Target, a bacterial Crp/Fnr family transcriptional regulator: MPPNPSPEPPDHETDRSPQRPFLSPQEREAINRGRWFAALTPSLRHDIFRLGRVTRYTHGQLIVEQGELAQDWFSCASGAIRFRRTTPSGKQVTLAYVEPGIWVGEAEVLHRGPNTYDAHAHGPTTVLSVAEGVFRQLLRQHPEFGEALLTLQARRMRYLYWMMEDMATLPLRARLAKQLLHVLRRFGERAAVPGQRGPIGLSLVQDELAQLLGGSRQRINVELKWMEREGIIGIHQRNIVVYQQDQLEALAQQEGPDGRS

Starting binder, a nanobody: QWQLVESGGGLVQAGGSLRLSCTASGFSVRVYMMAWYRQTAGNEREWVAFIYSRGELEYAKSVKGRFTISRDNAKNTVYLQMNSLKPEDTAVYYCATIDPWDVLNEHIHWGQGTPVTVSS

The modelled site is mostly helical. Target Y159, W162 and M163 offer nonpolar surface among charged residues such as R155, D166, R185 and E249, and a strand contributes target A96 to V98.

All structures here are computed, and each mutation's effect is inferred from those predictions rather than measured. Numbering runs sequentially along each chain, and residues belong to the binder unless marked as the target's. Each mutant is built on, and compared with, the best design so far, called the template.

## Mutant 1: E56S

E56 lies in CDR2. Its contacts are unknown because the starting binder cannot be placed reliably. Swapped into the template, E56S boosts predicted binding. The binder now adopts a defined pose, yet S56 makes no consistent target contact, so any benefit of removing the charge is probably indirect. E56S is carried forward.

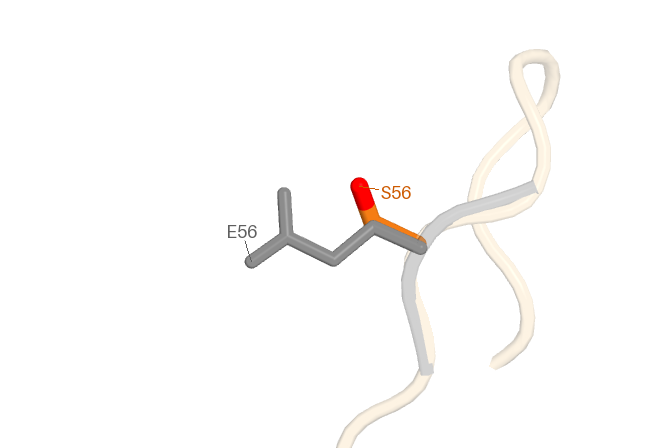
E56S, with the old binder overlaid on the new pose, the old side chain gray and the new one orange; target residues, blue in other close-ups, are too distant to appear. In every panel, a dashed line is a polar contact in that particular model; the description keeps to bonds found in a majority of the models.

## Mutant 2: L104F

L104, in CDR3, rests against target A96 and R156, and its backbone hydrogen-bonds to that arginine. What L104F does to modelled binding is reduce it. No reliable pose remains, perhaps because the rigid ring is too bulky for the space between strand and helix. Leucine stays.

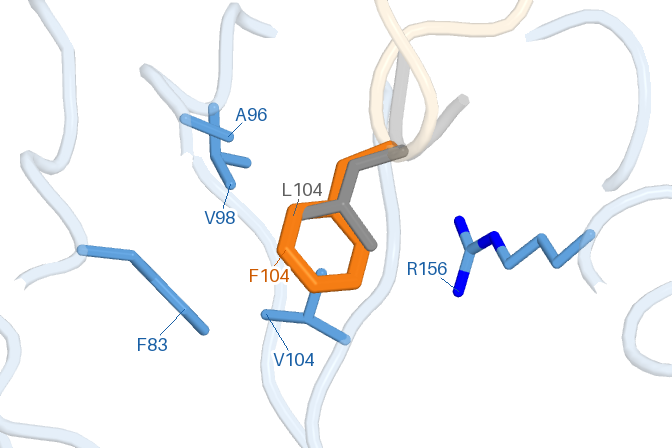
L104F with target F83, A96, V98, V104 and R156.

## Mutant 3: D99Y+I108Y

In CDR3, D99 hydrogen-bonds to target H182, while I108 grazes target R35. D99Y+I108Y on the target: a predicted impairment. The binder's placement becomes uncertain. A lost hydrogen bond or crowding by either ring could be responsible, but the pair cannot separate these causes. Neither mutation is kept.

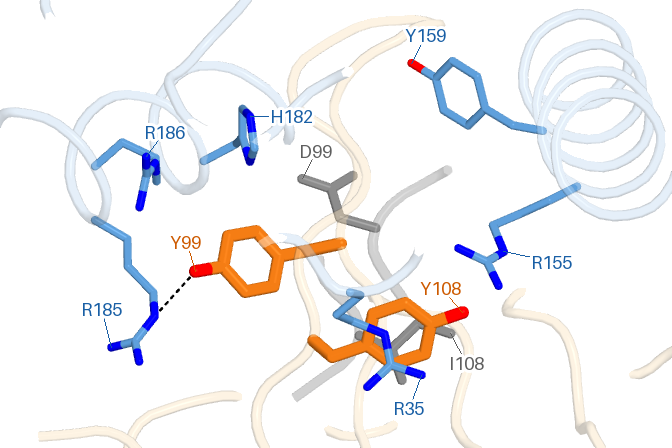
D99Y+I108Y with target R35, R155, Y159, H182, R185 and R186.

## Mutant 4: H107I

H107, in CDR3, lies against target E99 and hydrogen-bonds to it. Predicted affinity for H107I goes down, and no dependable pose emerges. Isoleucine's side chain cannot hydrogen-bond to a carboxylate, which plausibly makes it a poorer neighbor. Histidine stays.

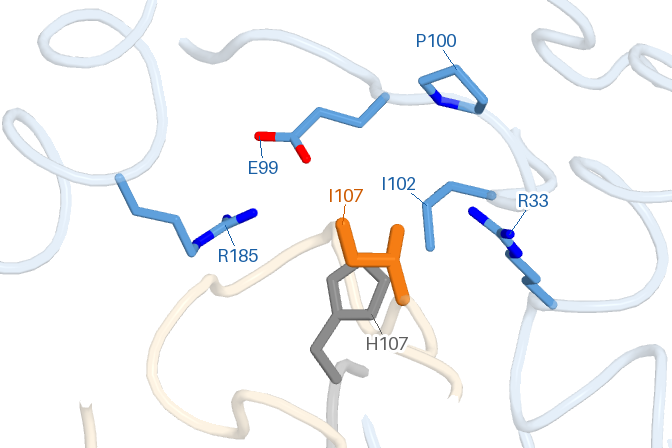
H107I with target R33, E99, P100, I102 and R185.

## Mutant 5: W101Y

W101, in CDR3, nestles among target M163, D166, M167, R175, K178, Q179 and L213, hydrogen-bonding to the aspartate. For this binder, W101Y is predicted to hinder binding. The pose becomes uncertain and the mutation is dropped. Tyrosine is also aromatic, but its shape and hydroxyl position may suit this pocket poorly.

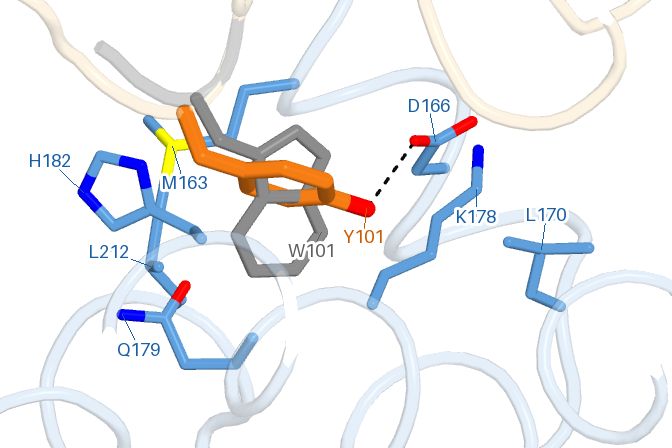
W101Y with target M163, D166, L170, K178, Q179 and H182.

## Mutant 6: V31L

V31, in CDR1, touches target E249. Introduced into the template, V31L severely impairs predicted binding, leaving no convincing pose. Leucine adds just one carbon but branches farther from the backbone, so the result suggests a tight limit on size or shape. Valine stays.

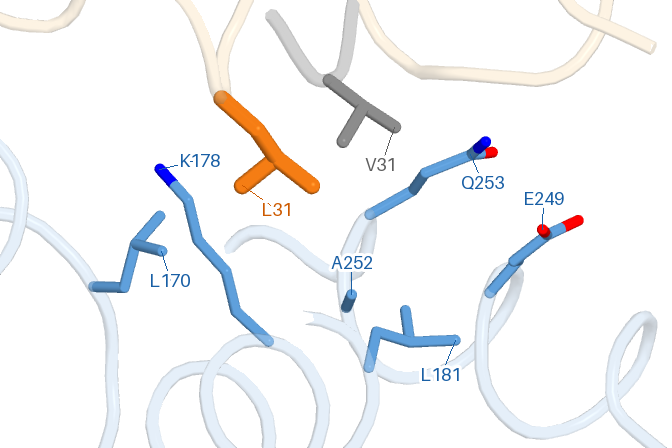
V31L with target K178, L181, E249, A252 and Q253.

## Mutant 7: W101V

W101V puts a small branched side chain where tryptophan fills the pocket around target M163, D166 and K178. What it does to modelled binding is essentially nothing, so the template stands.

V101 gives up the pocket contacts and touches target H182. Elsewhere, R54 reaches target E255 and L104 meets target F83, while links from S28, D102 and E106 to target E249, H182 and R156, respectively, are lost. Readjustment may compensate for the missing ring, though the contacts do not explain why valine is tolerated and tyrosine is not.

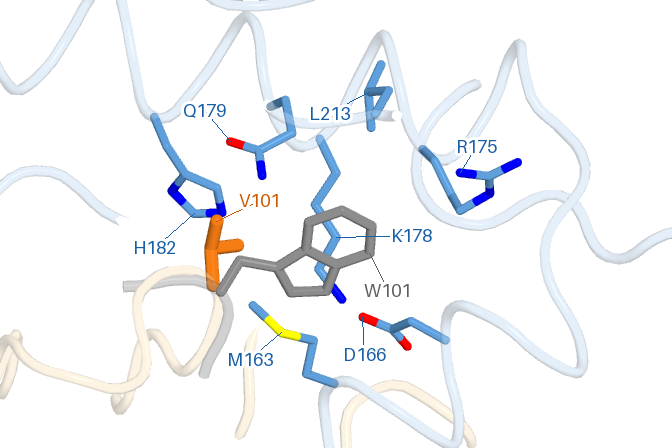
W101V with target M163, D166, R175, K178, Q179, H182 and L213.

## Mutant 8: D102S

D102, in CDR3, touches target H182 and forms salt bridges with target R185 and R186, although the like charge of target E99 is close. Predicted affinity for D102S falls, and the binder has no settled placement. Losing the bridges or the histidine contact may outweigh any relief of repulsion. Aspartate stays.

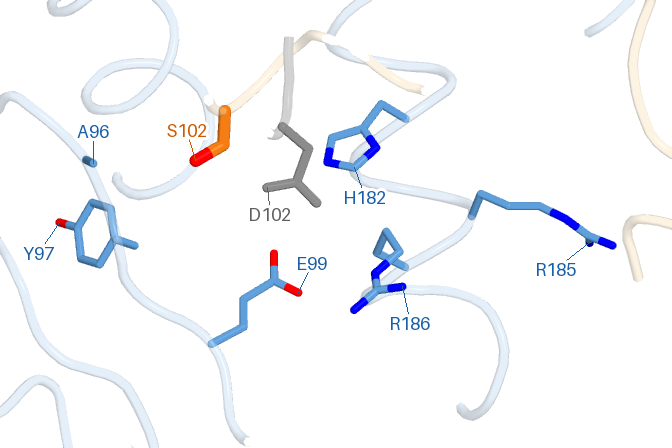
D102S with target E99, H182, R185 and R186.

## Mutant 9: S28Y

S28, in CDR1, hydrogen-bonds to target E249. For this binder, S28Y is expected to hinder binding. No trustworthy pose results. Tyrosine retains a hydroxyl but holds it much farther out, probably spoiling a close fit. Serine stays.

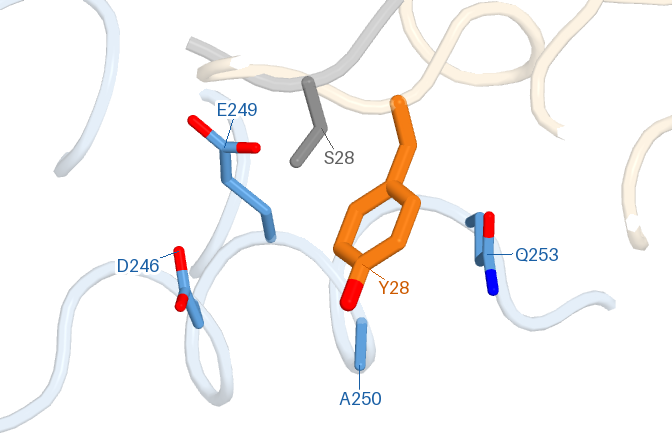
S28Y with target D246, E249, A250 and Q253.

## Mutant 10: M33V

M33, in CDR1, leans on target W162. Swapped into the template, M33V strengthens predicted binding and is carried forward.

V33 keeps that contact, F50 gains one with target R158, and H107 hydrogen-bonds to target R185. S28 trades its hydrogen bond to target E249 for packing, and R54 loses salt bridges to target E165 and D166. Compact valine may cover the target's ring with less flexibility to surrender than methionine.

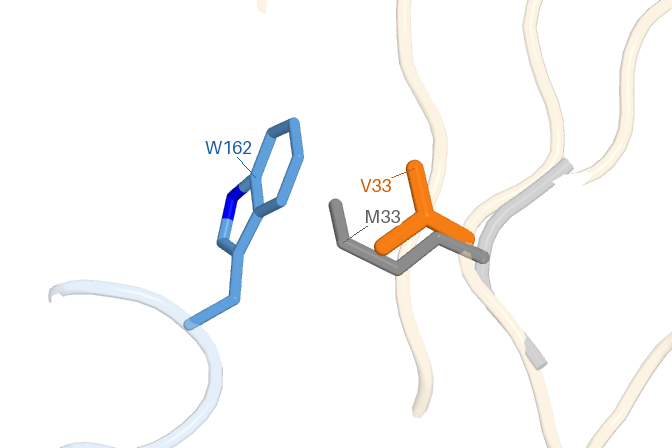
M33V with target W162.

## Mutant 11: E106R

E106, in CDR3, contacts target L152 and forms a salt bridge with target R155. What E106R does to computed binding is reduce it sharply, with no reliable pose left. Reversing the charge likely turns attraction to the target's arginine into repulsion. The mutation is dropped.

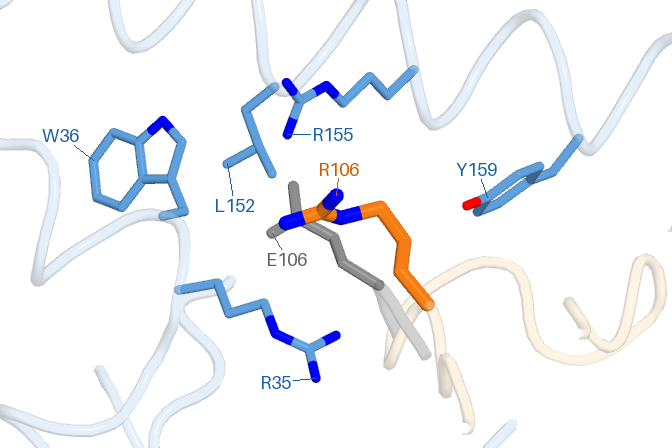
E106R with target R35, W36, L152, R155 and Y159.

## Mutant 12: R30G

R30, in CDR1, forms a salt bridge with target E255 and lies against target Q253, to which its backbone hydrogen-bonds. R30G on the target: a large predicted improvement, giving a new template.

G30 only brushes target Q253, but V31 now contacts that residue and S28 regains its hydrogen bond to target E249. H107 switches from target R185 to target E99. Less bulk or greater backbone freedom may let CDR1 settle in a way worth more than the salt bridge.

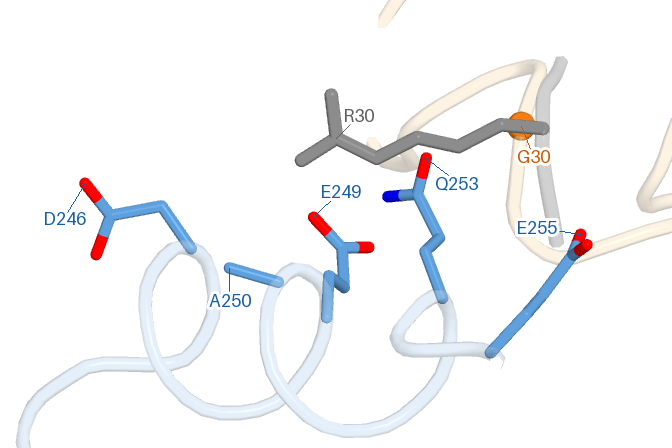
R30G with target D246, E249, A250, Q253 and E255.

## Mutant 13: V33M+Y52N

V33 and the CDR2 residue Y52 both touch target W162, and Y52 also contacts and hydrogen-bonds to target D166. Predicted affinity for V33M+Y52N drops steeply, so neither mutation is kept.

M33 still meets target W162, but N52 merely skims target E165. P100 gains contact with target Y159, while D99, H107 and I108 lose links to target R185, Y159 and R35, respectively. Methionine has already fared worse than valine at 33, so the loss cannot be assigned to Y52N alone.

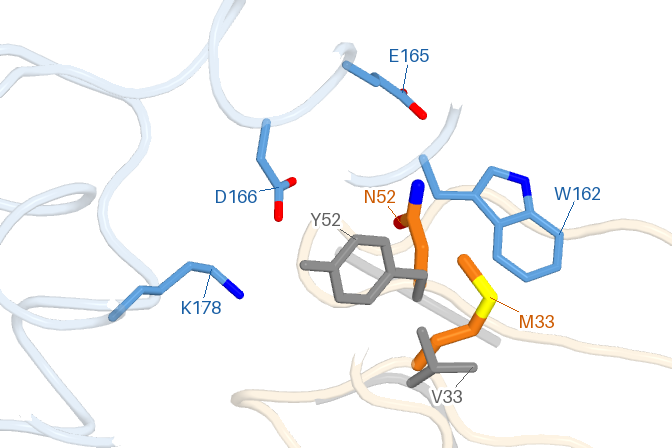
V33M+Y52N with target W162, E165, D166 and K178.

## Mutant 14: L104I+E106M

L104 sits against target A96 and R156. E106 touches target L152, pairs with target R155 and makes a backbone hydrogen bond to target Y159. For this binder, L104I+E106M is predicted to help binding, and both are carried forward.

I104 keeps the target A96 contact, and both backbone hydrogen bonds persist. M106 lies along target R155, R156 and Y159, while D99 loses its salt bridge to target R185. Methionine may suit the aromatic ring and the arginines' hydrocarbon stems, but neither mutation is tested alone.

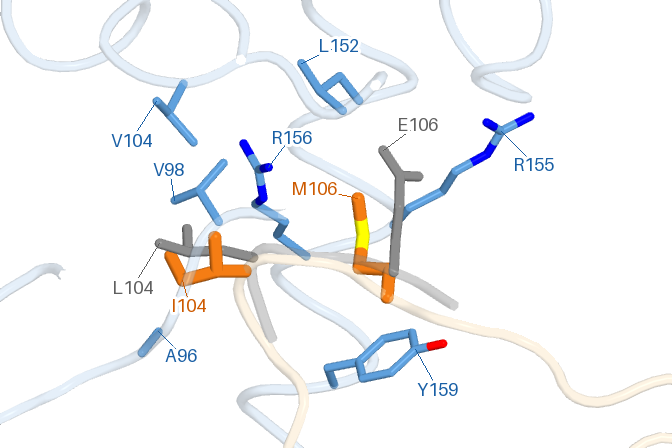
L104I+E106M with target A96, V98, L152, R155, R156 and Y159.

## Mutant 15: Y52N+D102N

Y52 rests on target W162 and D166 and hydrogen-bonds to target D166 and K178. D102 now touches only target H182. Swapped into the template, Y52N+D102N leaves predicted binding about the same and is not adopted.

N102 keeps the histidine contact. N52 hydrogen-bonds to target E165, R54 packs against that glutamate, and S53 takes over the bonds to target D166 and K178, while H109 loses its bond to target R185. This rearranged polar network may offset the missing ring.

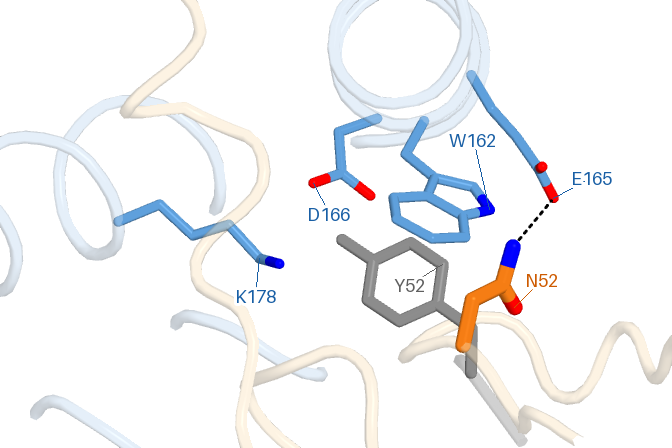
Y52N with target W162, E165, D166 and K178.

## What this target wants

The best design carries R30G+M33V+E56S+L104I+E106M, has a confidently modelled interface, and is predicted to bind far better than the start.

Its sequence: QWQLVESGGGLVQAGGSLRLSCTASGFSVGVYVMAWYRQTAGNEREWVAFIYSRGSLEYAKSVKGRFTISRDNAKNTVYLQMNSLKPEDTAVYYCATIDPWDVINMHIHWGQGTPVTVSS

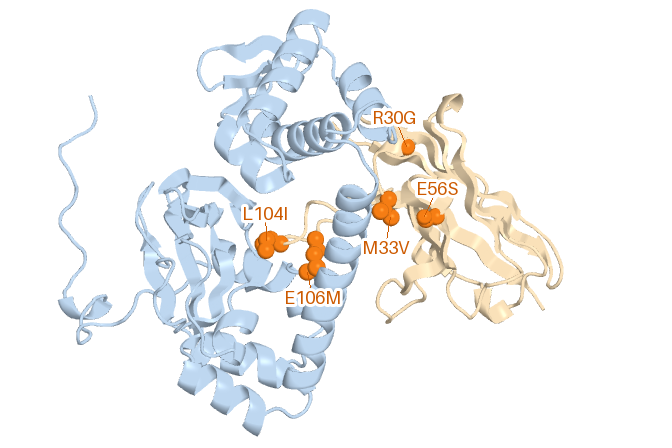
The final complex, with the target pale blue, the binder pale orange and side chains that differ from the start as orange spheres.

CDR3 carries much of the modelled interface: I98, P100, W101 and V103 cover the surface around target Y159, W162 and M163. The predictions favor isoleucine at 104 together with methionine at 106, and polar side chains at 102 and 107. Aspartate suits 102, with asparagine tolerated alongside Y52N, and histidine suits 107. Position 101 accepts tryptophan or valine, so extensive contacts need not make a residue indispensable.

In CDR1, the predictions favor small residues: serine at 28, glycine at 30 and valine at 31 near target E249 and Q253, and valine at 33 against target W162. In CDR2, they favor serine over glutamate at 56, while Y52 supplies both packing and hydrogen bonds, though it is replaceable in at least one setting.

They disfavor added bulk at 28 or 31, tyrosine at 101, serine at 102, phenylalanine at 104, isoleucine at 107, the pairs D99Y+I108Y and V33M+Y52N, and arginine at 106 facing target R155.